# Designing a minibinder for a Geobacteraceae DUF2288 protein

The target was a DUF2288 domain-containing protein from Geobacteraceae.

Target sequence: MSAIKEELATKIDSTDWLSLRAHLERGGVIIVDPMLDLAEVGAAVANDEVKTVERWLLSGLLSKPSAEQIQAWDAESGKSFLCLIVSPYVLAQEERPVKG

Starting binder: NNKKKKVIFRFRIKVRVSKKVFRRMKLMLMLLYIMIQDRIKSLKIKVKTENGKEYELDDENLIKLLSELDEIIDEEEEFDVEIEIEIEEEVEQ

The two are predicted to dock like this:
């Protein structure tokens, strides 16, 4: 766990909403709740921790983007996300907007 | 929209899997469903155990239904899984 989590943490990248939206239209995205550590989620997926991932899905901490969320993100200036790919899954987590 | 065409792809998968493979298949189904849910037009999953128990799951509450199968996984060794799915894609004309 910790070794894989540390490796995945180095692969987290920031992307703007426009780039993410284009990917959503092609392959889809799993939204990770801000309460969770993105690298920890990636490690759980990579290690087939089925019960843990199941718990997050059932509680809504992993979810699909809603139409309301997409509309809100479309309206935000400078909206960005932290992204982590654990092939074939794409995990994205909202970042606070940055100034300018 | 006049520049793009919507195409429906239909897939049917029928496999017999071990308990270990079934658990991994379940995780994959849950995560891929989340990613492509908006493009799924229909989804039906049938699971039959070697003892004759049958379960049918659809795209409504798929994750909850898959989690409920956890109660039976430990009791069975092999599963017949049939997946029928229709996916809508946009292609350029």

Every structure and outcome here was computed rather than measured, so all statements about binding are predictions.

## The two helices beside target V50 and E54

K64->E/S67->G/D80->E outperformed the starting design in silico and became the incumbent, the best design so far. In binder helix 2, S67 had rested against target E54 and L58, whereas G67 only grazed V50, K51 and E54. Binder positions 64 and 80 made little or no contact. The binder's K26 lost its salt bridge to target E54, but L27, M30 and E71 gained packing against target V45, V50 and K51, respectively. Glycine may have let the helix settle differently, though its effect was not isolated.

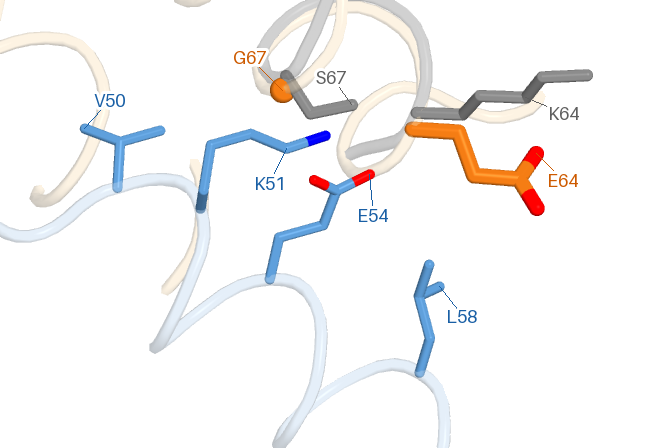
S67->G and K64->E near target V50, K51, E54 and L58, with the old binder overlaid on the new pose, old side chains gray, new ones orange and target residues blue. Throughout, dashed lines are the polar contacts of just the one model drawn; a bond that most other predictions lack is treated as absent in the text.

L27->G/D70->K underperformed the incumbent badly in silico, yielding no reliable pose. In binder helix 1, L27 had packed against target V45 and V53, while D70 in helix 2 lay against V50. Glycine probably left that hydrophobic patch uncovered, and lysine may have been repelled by target K51.

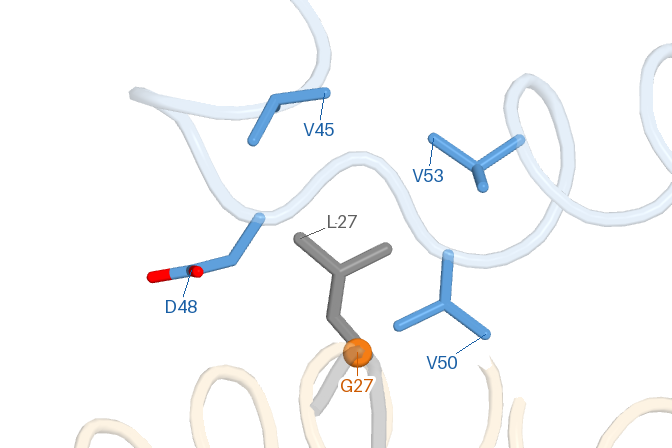
L27->G overlaid on the earlier pose, beside target V45, D48, V50 and V53.

L27->Y/D70->E was expected to hurt severely, and it too could not be placed with confidence. Since the acid at binder position 70 was retained, the likelier problem was a large, polar-tipped ring where leucine had fitted between the target's valines.

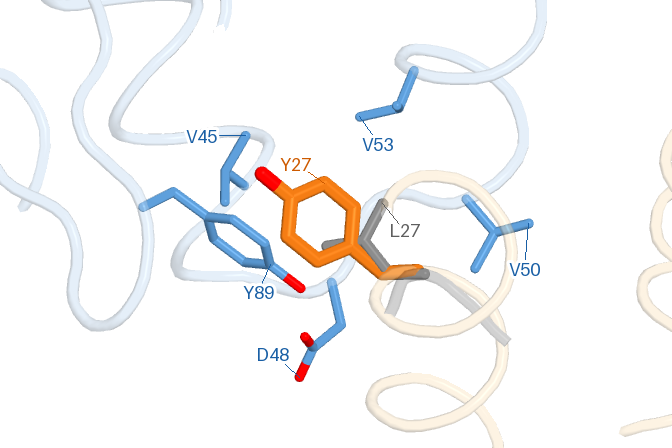
L27->Y overlaid on the earlier pose, near target V45, V50, V53 and Y89.

With I63->N/G67->Q, the binder did far worse in silico and had no dependable pose. Its I63 had packed against target E54, L57 and L58. Asparagine would cover those leucines poorly, and glutamine may have crowded the spot where G67 had skimmed the target's helix.

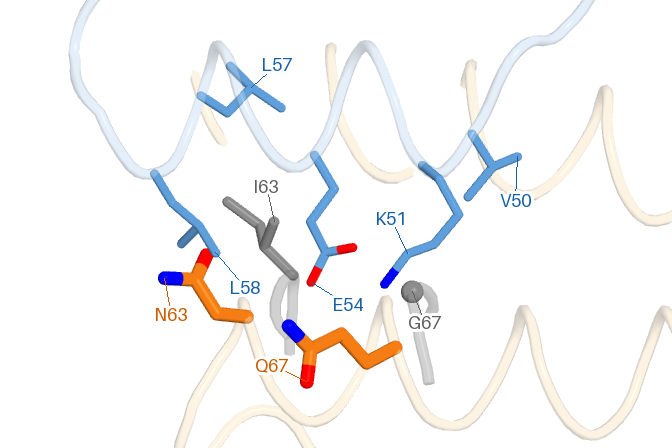
I63->N and G67->Q overlaid on the earlier pose, facing target K51, E54, L57 and L58.

## Polar contacts around the rim

R24->Y/K26->G underperformed in silico. Binder Y24 still lay against target D48 but could not form arginine's salt bridge, and G26 gave up a faint contact with target V50. The lost charge pair was a plausible cause, as was glycine's tendency to loosen a helix.

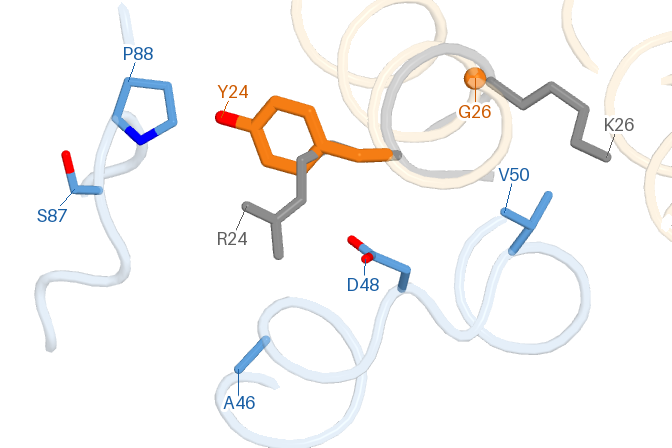
R24->Y and K26->G near target A46, D48 and V50.

D38->E/E71->G was expected to hurt a great deal. Binder E38 preserved the salt bridge to target K64, but G71 lost both packing and charge pairing with target K51. Binder D70 moved against that lysine, apparently without compensating. The missing bridge was the more visible explanation, though the longer acid at 38 may also have mattered.

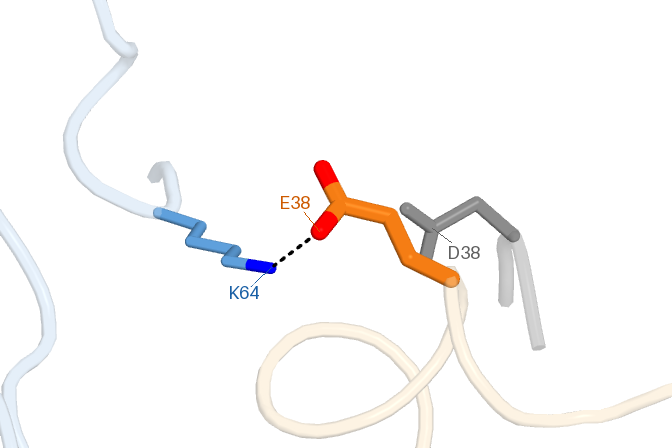
D38->E beside target K64.

M28->D/E71->D outperformed the incumbent in silico and replaced it. Binder M28 had only brushed target Y89, whereas aspartate hydrogen-bonded to it. The shorter D71 kept the packing and salt bridge with target K51. The new hydrogen bond might explain the gain, but the mutations were not tested separately.

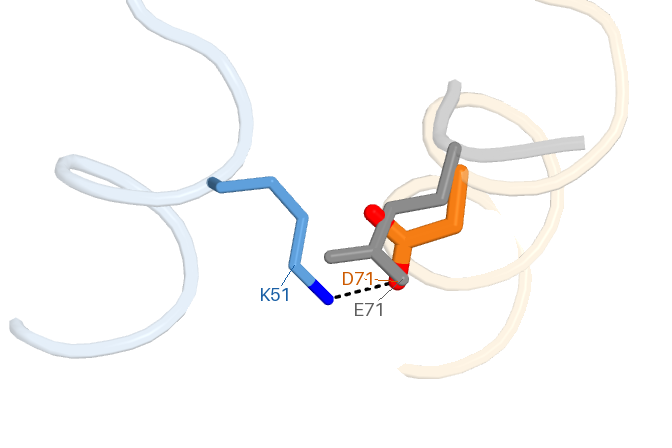
E71->D beside target K51.

## The central face and its flanks

The variant R23->Y/M35->I underperformed by a wide margin in silico. Binder R23 had lain against target D48, while tyrosine only grazed V50. I35 kept methionine's contacts with target G28 and Y89 and added I30, but binder L31 came away from target L57, and helix 2 lost packing against V50 and L58. Removing a positive charge near D48, or putting a beta-branched residue in the helix, could have unsettled the fit.

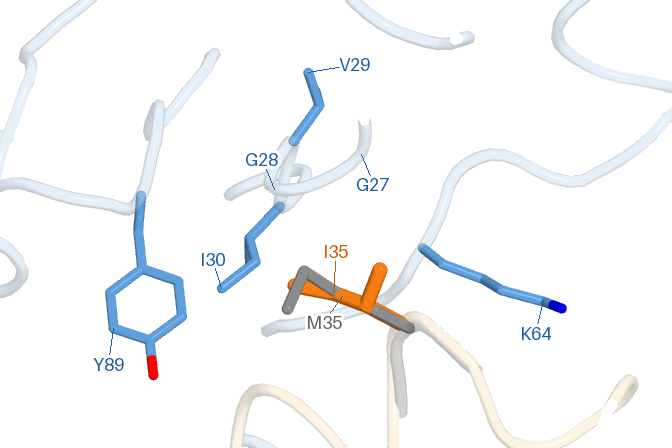
M35->I near target G28, I30, K64 and Y89.

D28->F/M30->V was expected to hurt heavily, and no trustworthy pose emerged. Phenylalanine could not make the hydrogen bond to target Y89. Valine was probably too short to span target V50, E54 and L57 as the binder's flexible M30 had.

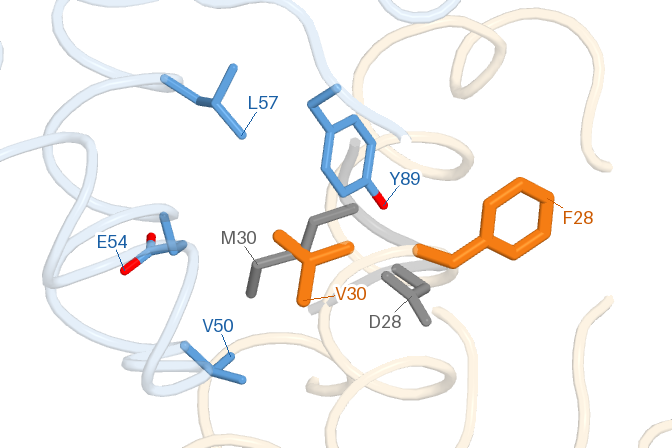
M30->V and D28->F with target V50, E54, L57 and Y89.

R23->Y/M30->Y/E64->K also fell far short in silico, leaving the pose uncertain. It altered the binder residues that had touched target D48 (R23), V50, E54 and L57 (M30), and L58 (E64). Lysine at 64 had been compatible with a pose in the starting design, so suspicion fell more on the tyrosines. A rigid ring may have suited methionine's site poorly.

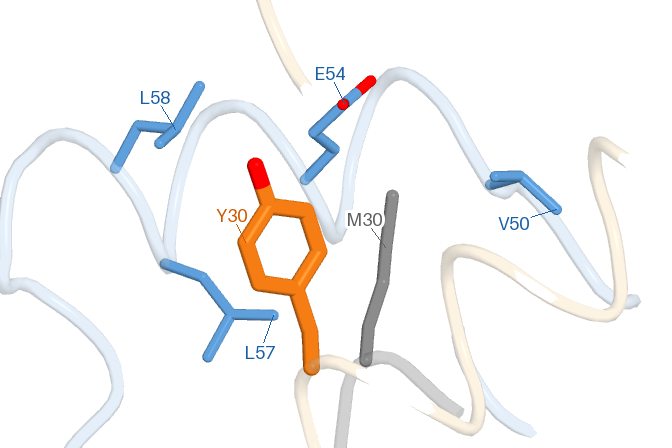
M30->Y near target V50, E54, L57 and L58.

D28->M/G67->A underperformed in silico. Binder M28 only skimmed target Y89, losing the hydrogen bond, and A67 pressed against target E54 and L58, as the original serine had. The pose shifted, restoring the starting salt bridge from binder K26 to target E54 but costing R23 its contact with target D48 and R24 its hydrogen bond to the V45 backbone. Even a methyl group at 67 may have been enough to reposition the binder.

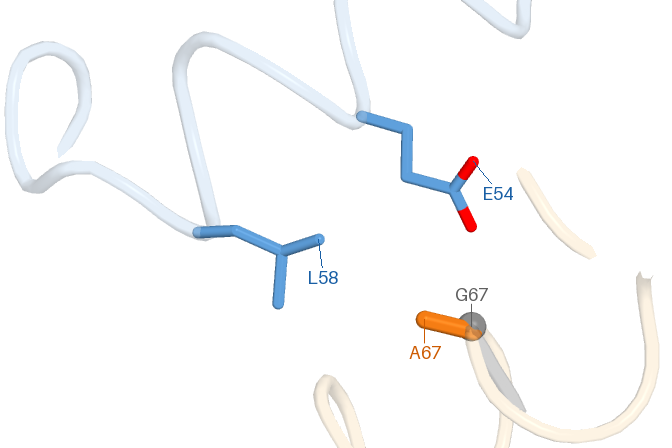
G67->A beside target E54 and L58, with the old binder overlaid on the new pose.

K26->L/M35->L was expected to help, and it became the incumbent. Binder L26 packed against target V50 as lysine had, offering a more hydrophobic partner. L35 retained target G28 and Y89, added I30, and hydrogen-bonded through its backbone to target K64. Binder D70 took over packing against target K51 from D71. Both leucines plausibly suited their nonpolar neighbours, and neither could be credited alone.

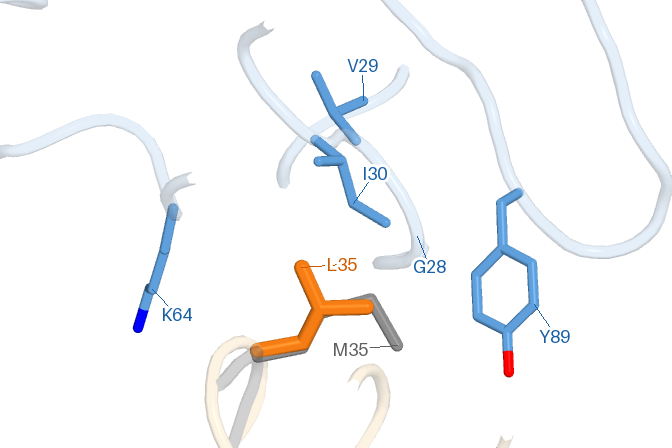
M35->L among target G28, V29, I30, K64 and Y89.

In silico, L35->G/I63->N underperformed sharply. Binder G35 lost all of leucine's contacts and merely grazed target G27. N63 still touched target L58 but no longer E54 or L57, and binder L31 also left L57. Stripping hydrophobic cover from two sites probably outweighed the new contacts made by binder M30 and I34.

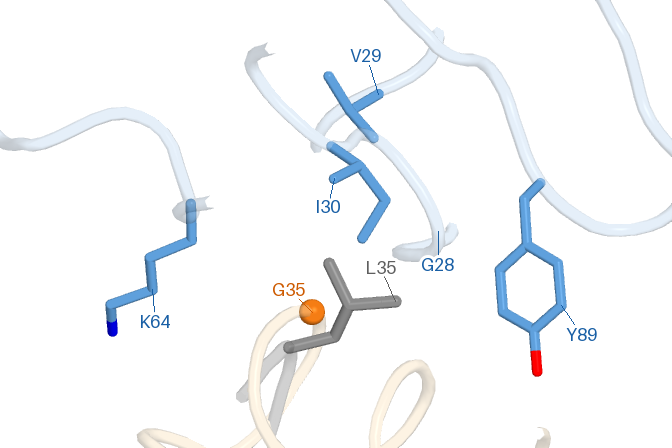
L35->G near target G28, I30, K64 and Y89.

L31->W/D38->E was expected to hurt substantially. Binder L31 had sat among target I30, V45, L57 and Y89. Tryptophan reached V53, L62 and L91 but lost V45 and L57, and binder L27, I34 and L35 each shed a contact. E38 no longer formed a salt bridge with target K64. Since glutamate had made that bridge earlier, the bulky indole may have wedged the helix out of place.

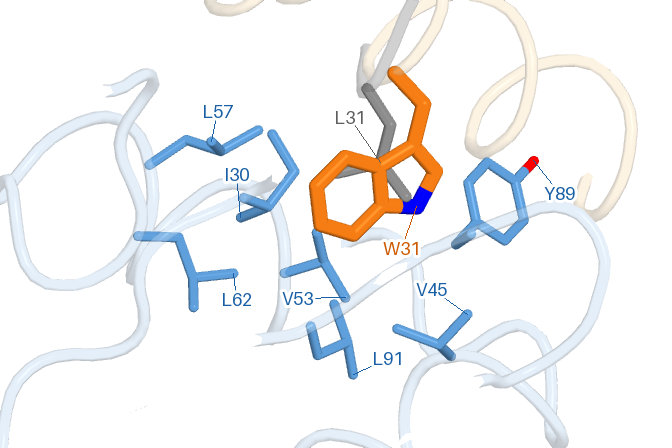
L31->W among target I30, V53, L57, L62, Y89 and L91.

## The edges near target Y89, D48 and K51

F11->Y/D28->M/D70->A performed about level with the incumbent in silico and was not kept. Binder position 11, in a strand, had no lasting target contact either way. M28 packed against target Y89 and hydrogen-bonded to it through the backbone, while A70 retained target V50 and left the packing against K51 to binder D71. Neither replaced aspartate seemed essential, which pointed toward G67->A as the problem in the earlier variant containing D28->M.

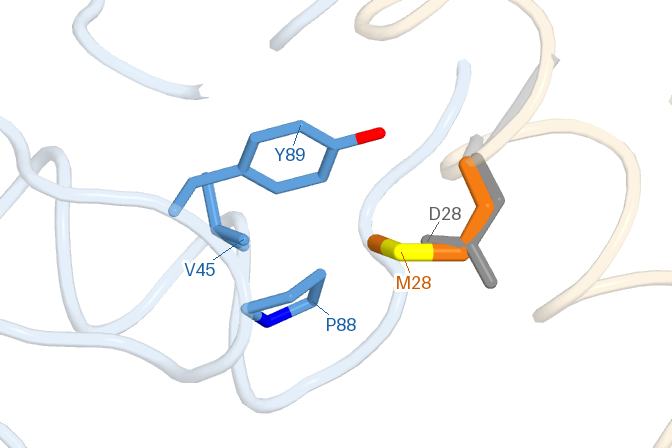
D28->M near target V45, P88 and Y89.

R24->N/D38->Y underperformed in silico. Binder N24 hydrogen-bonded to target D48 but lost the salt bridge and the bond to the V45 backbone. Y38 rested against target K64 without pairing its charge, and binder L35 lost its hydrogen bond there. Neutral contacts seemed poor substitutes for the two salt bridges.

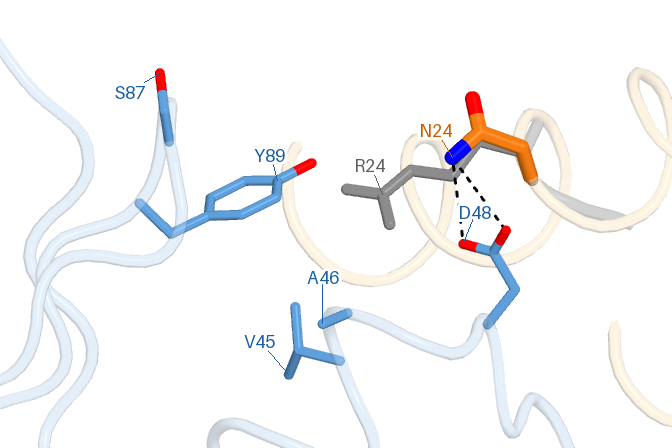
R24->N near target V45, A46, D48 and Y89.

R23->I/D71->W was expected to hurt considerably. Binder I23 only brushed target D48 and V50, where arginine had packed against D48. W71 made no stable target contact, forfeiting the salt bridge to K51. Binder L35 also lost its bond to target K64, and I63 left target E54. Hydrophobic side chains appeared ill suited to these charged edges.

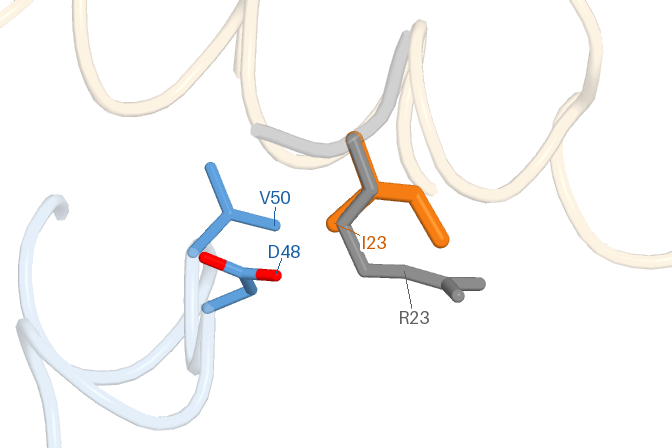
R23->I near target D48 and V50.

R23->I/D71->N likewise trailed far behind in silico. Binder I23 again made only glancing contact, and N71 lay against target K51 without a salt bridge. Preserving aspartate's size did not rescue the variant, which suggested that charge mattered at 71, at 23, or at both.

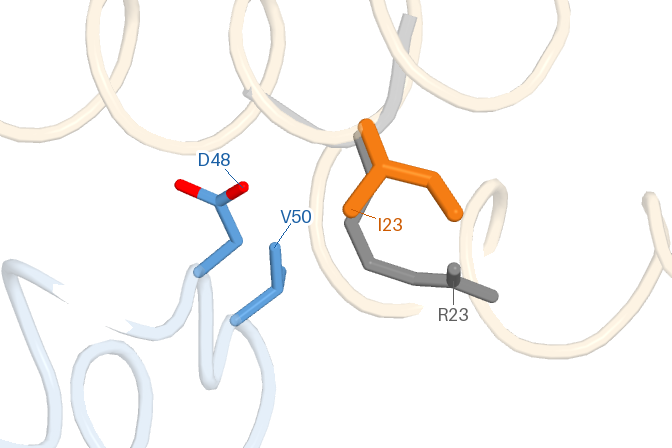
R23->I beside target D48 and V50.

## What this target wants from a binder

The best design carried K26->L/M28->D/M35->L/K64->E/S67->G/E71->D/D80->E. It far outperformed the starting design in silico and had a confidently predicted interface.

Final binder: NNKKKKVIFRFRIKVRVSKKVFRRMLLDLMLLYILIQDRIKSLKIKVKTENGKEYELDDENLIELLGELDDIIDEEEEFEVEIEIEIEEEVEQ

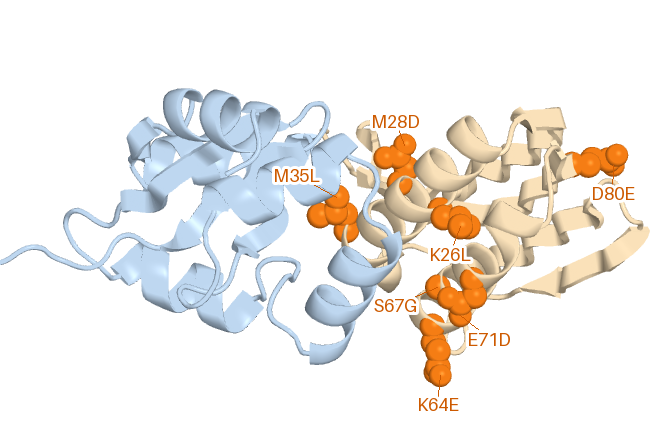
The final complex, with the target pale blue, the binder pale orange and side chains that differ from the start as orange spheres.

The predictions favored a helical face of medium-sized hydrophobic side chains. Binder L27, M30, L31, I34 and L35 covered the target surface formed by I30, V45, V50, V53, L57 and Y89. Binder L26 added cover at target V50, and I63 at L57 and L58. Glycine was preferred at binder position 67, close to the target's helix.

Around this core, the predictions favored complementary charges: binder R23 and R24 by target D48, D38 by target K64, and an acid at 71 by target K51. Binder positions 28 and 70 appeared more tolerant, accepting methionine and alanine together.

Because mutations always came in combination, the lessons for single positions remain inferences. The predictions argued against aromatic rings at binder positions 27, 30 and 31, glycine at 27 or 35, beta-branched residues at 30 or 35, asparagine at 63, added bulk at 67, and neutral replacements at 23, 24, 38 and 71.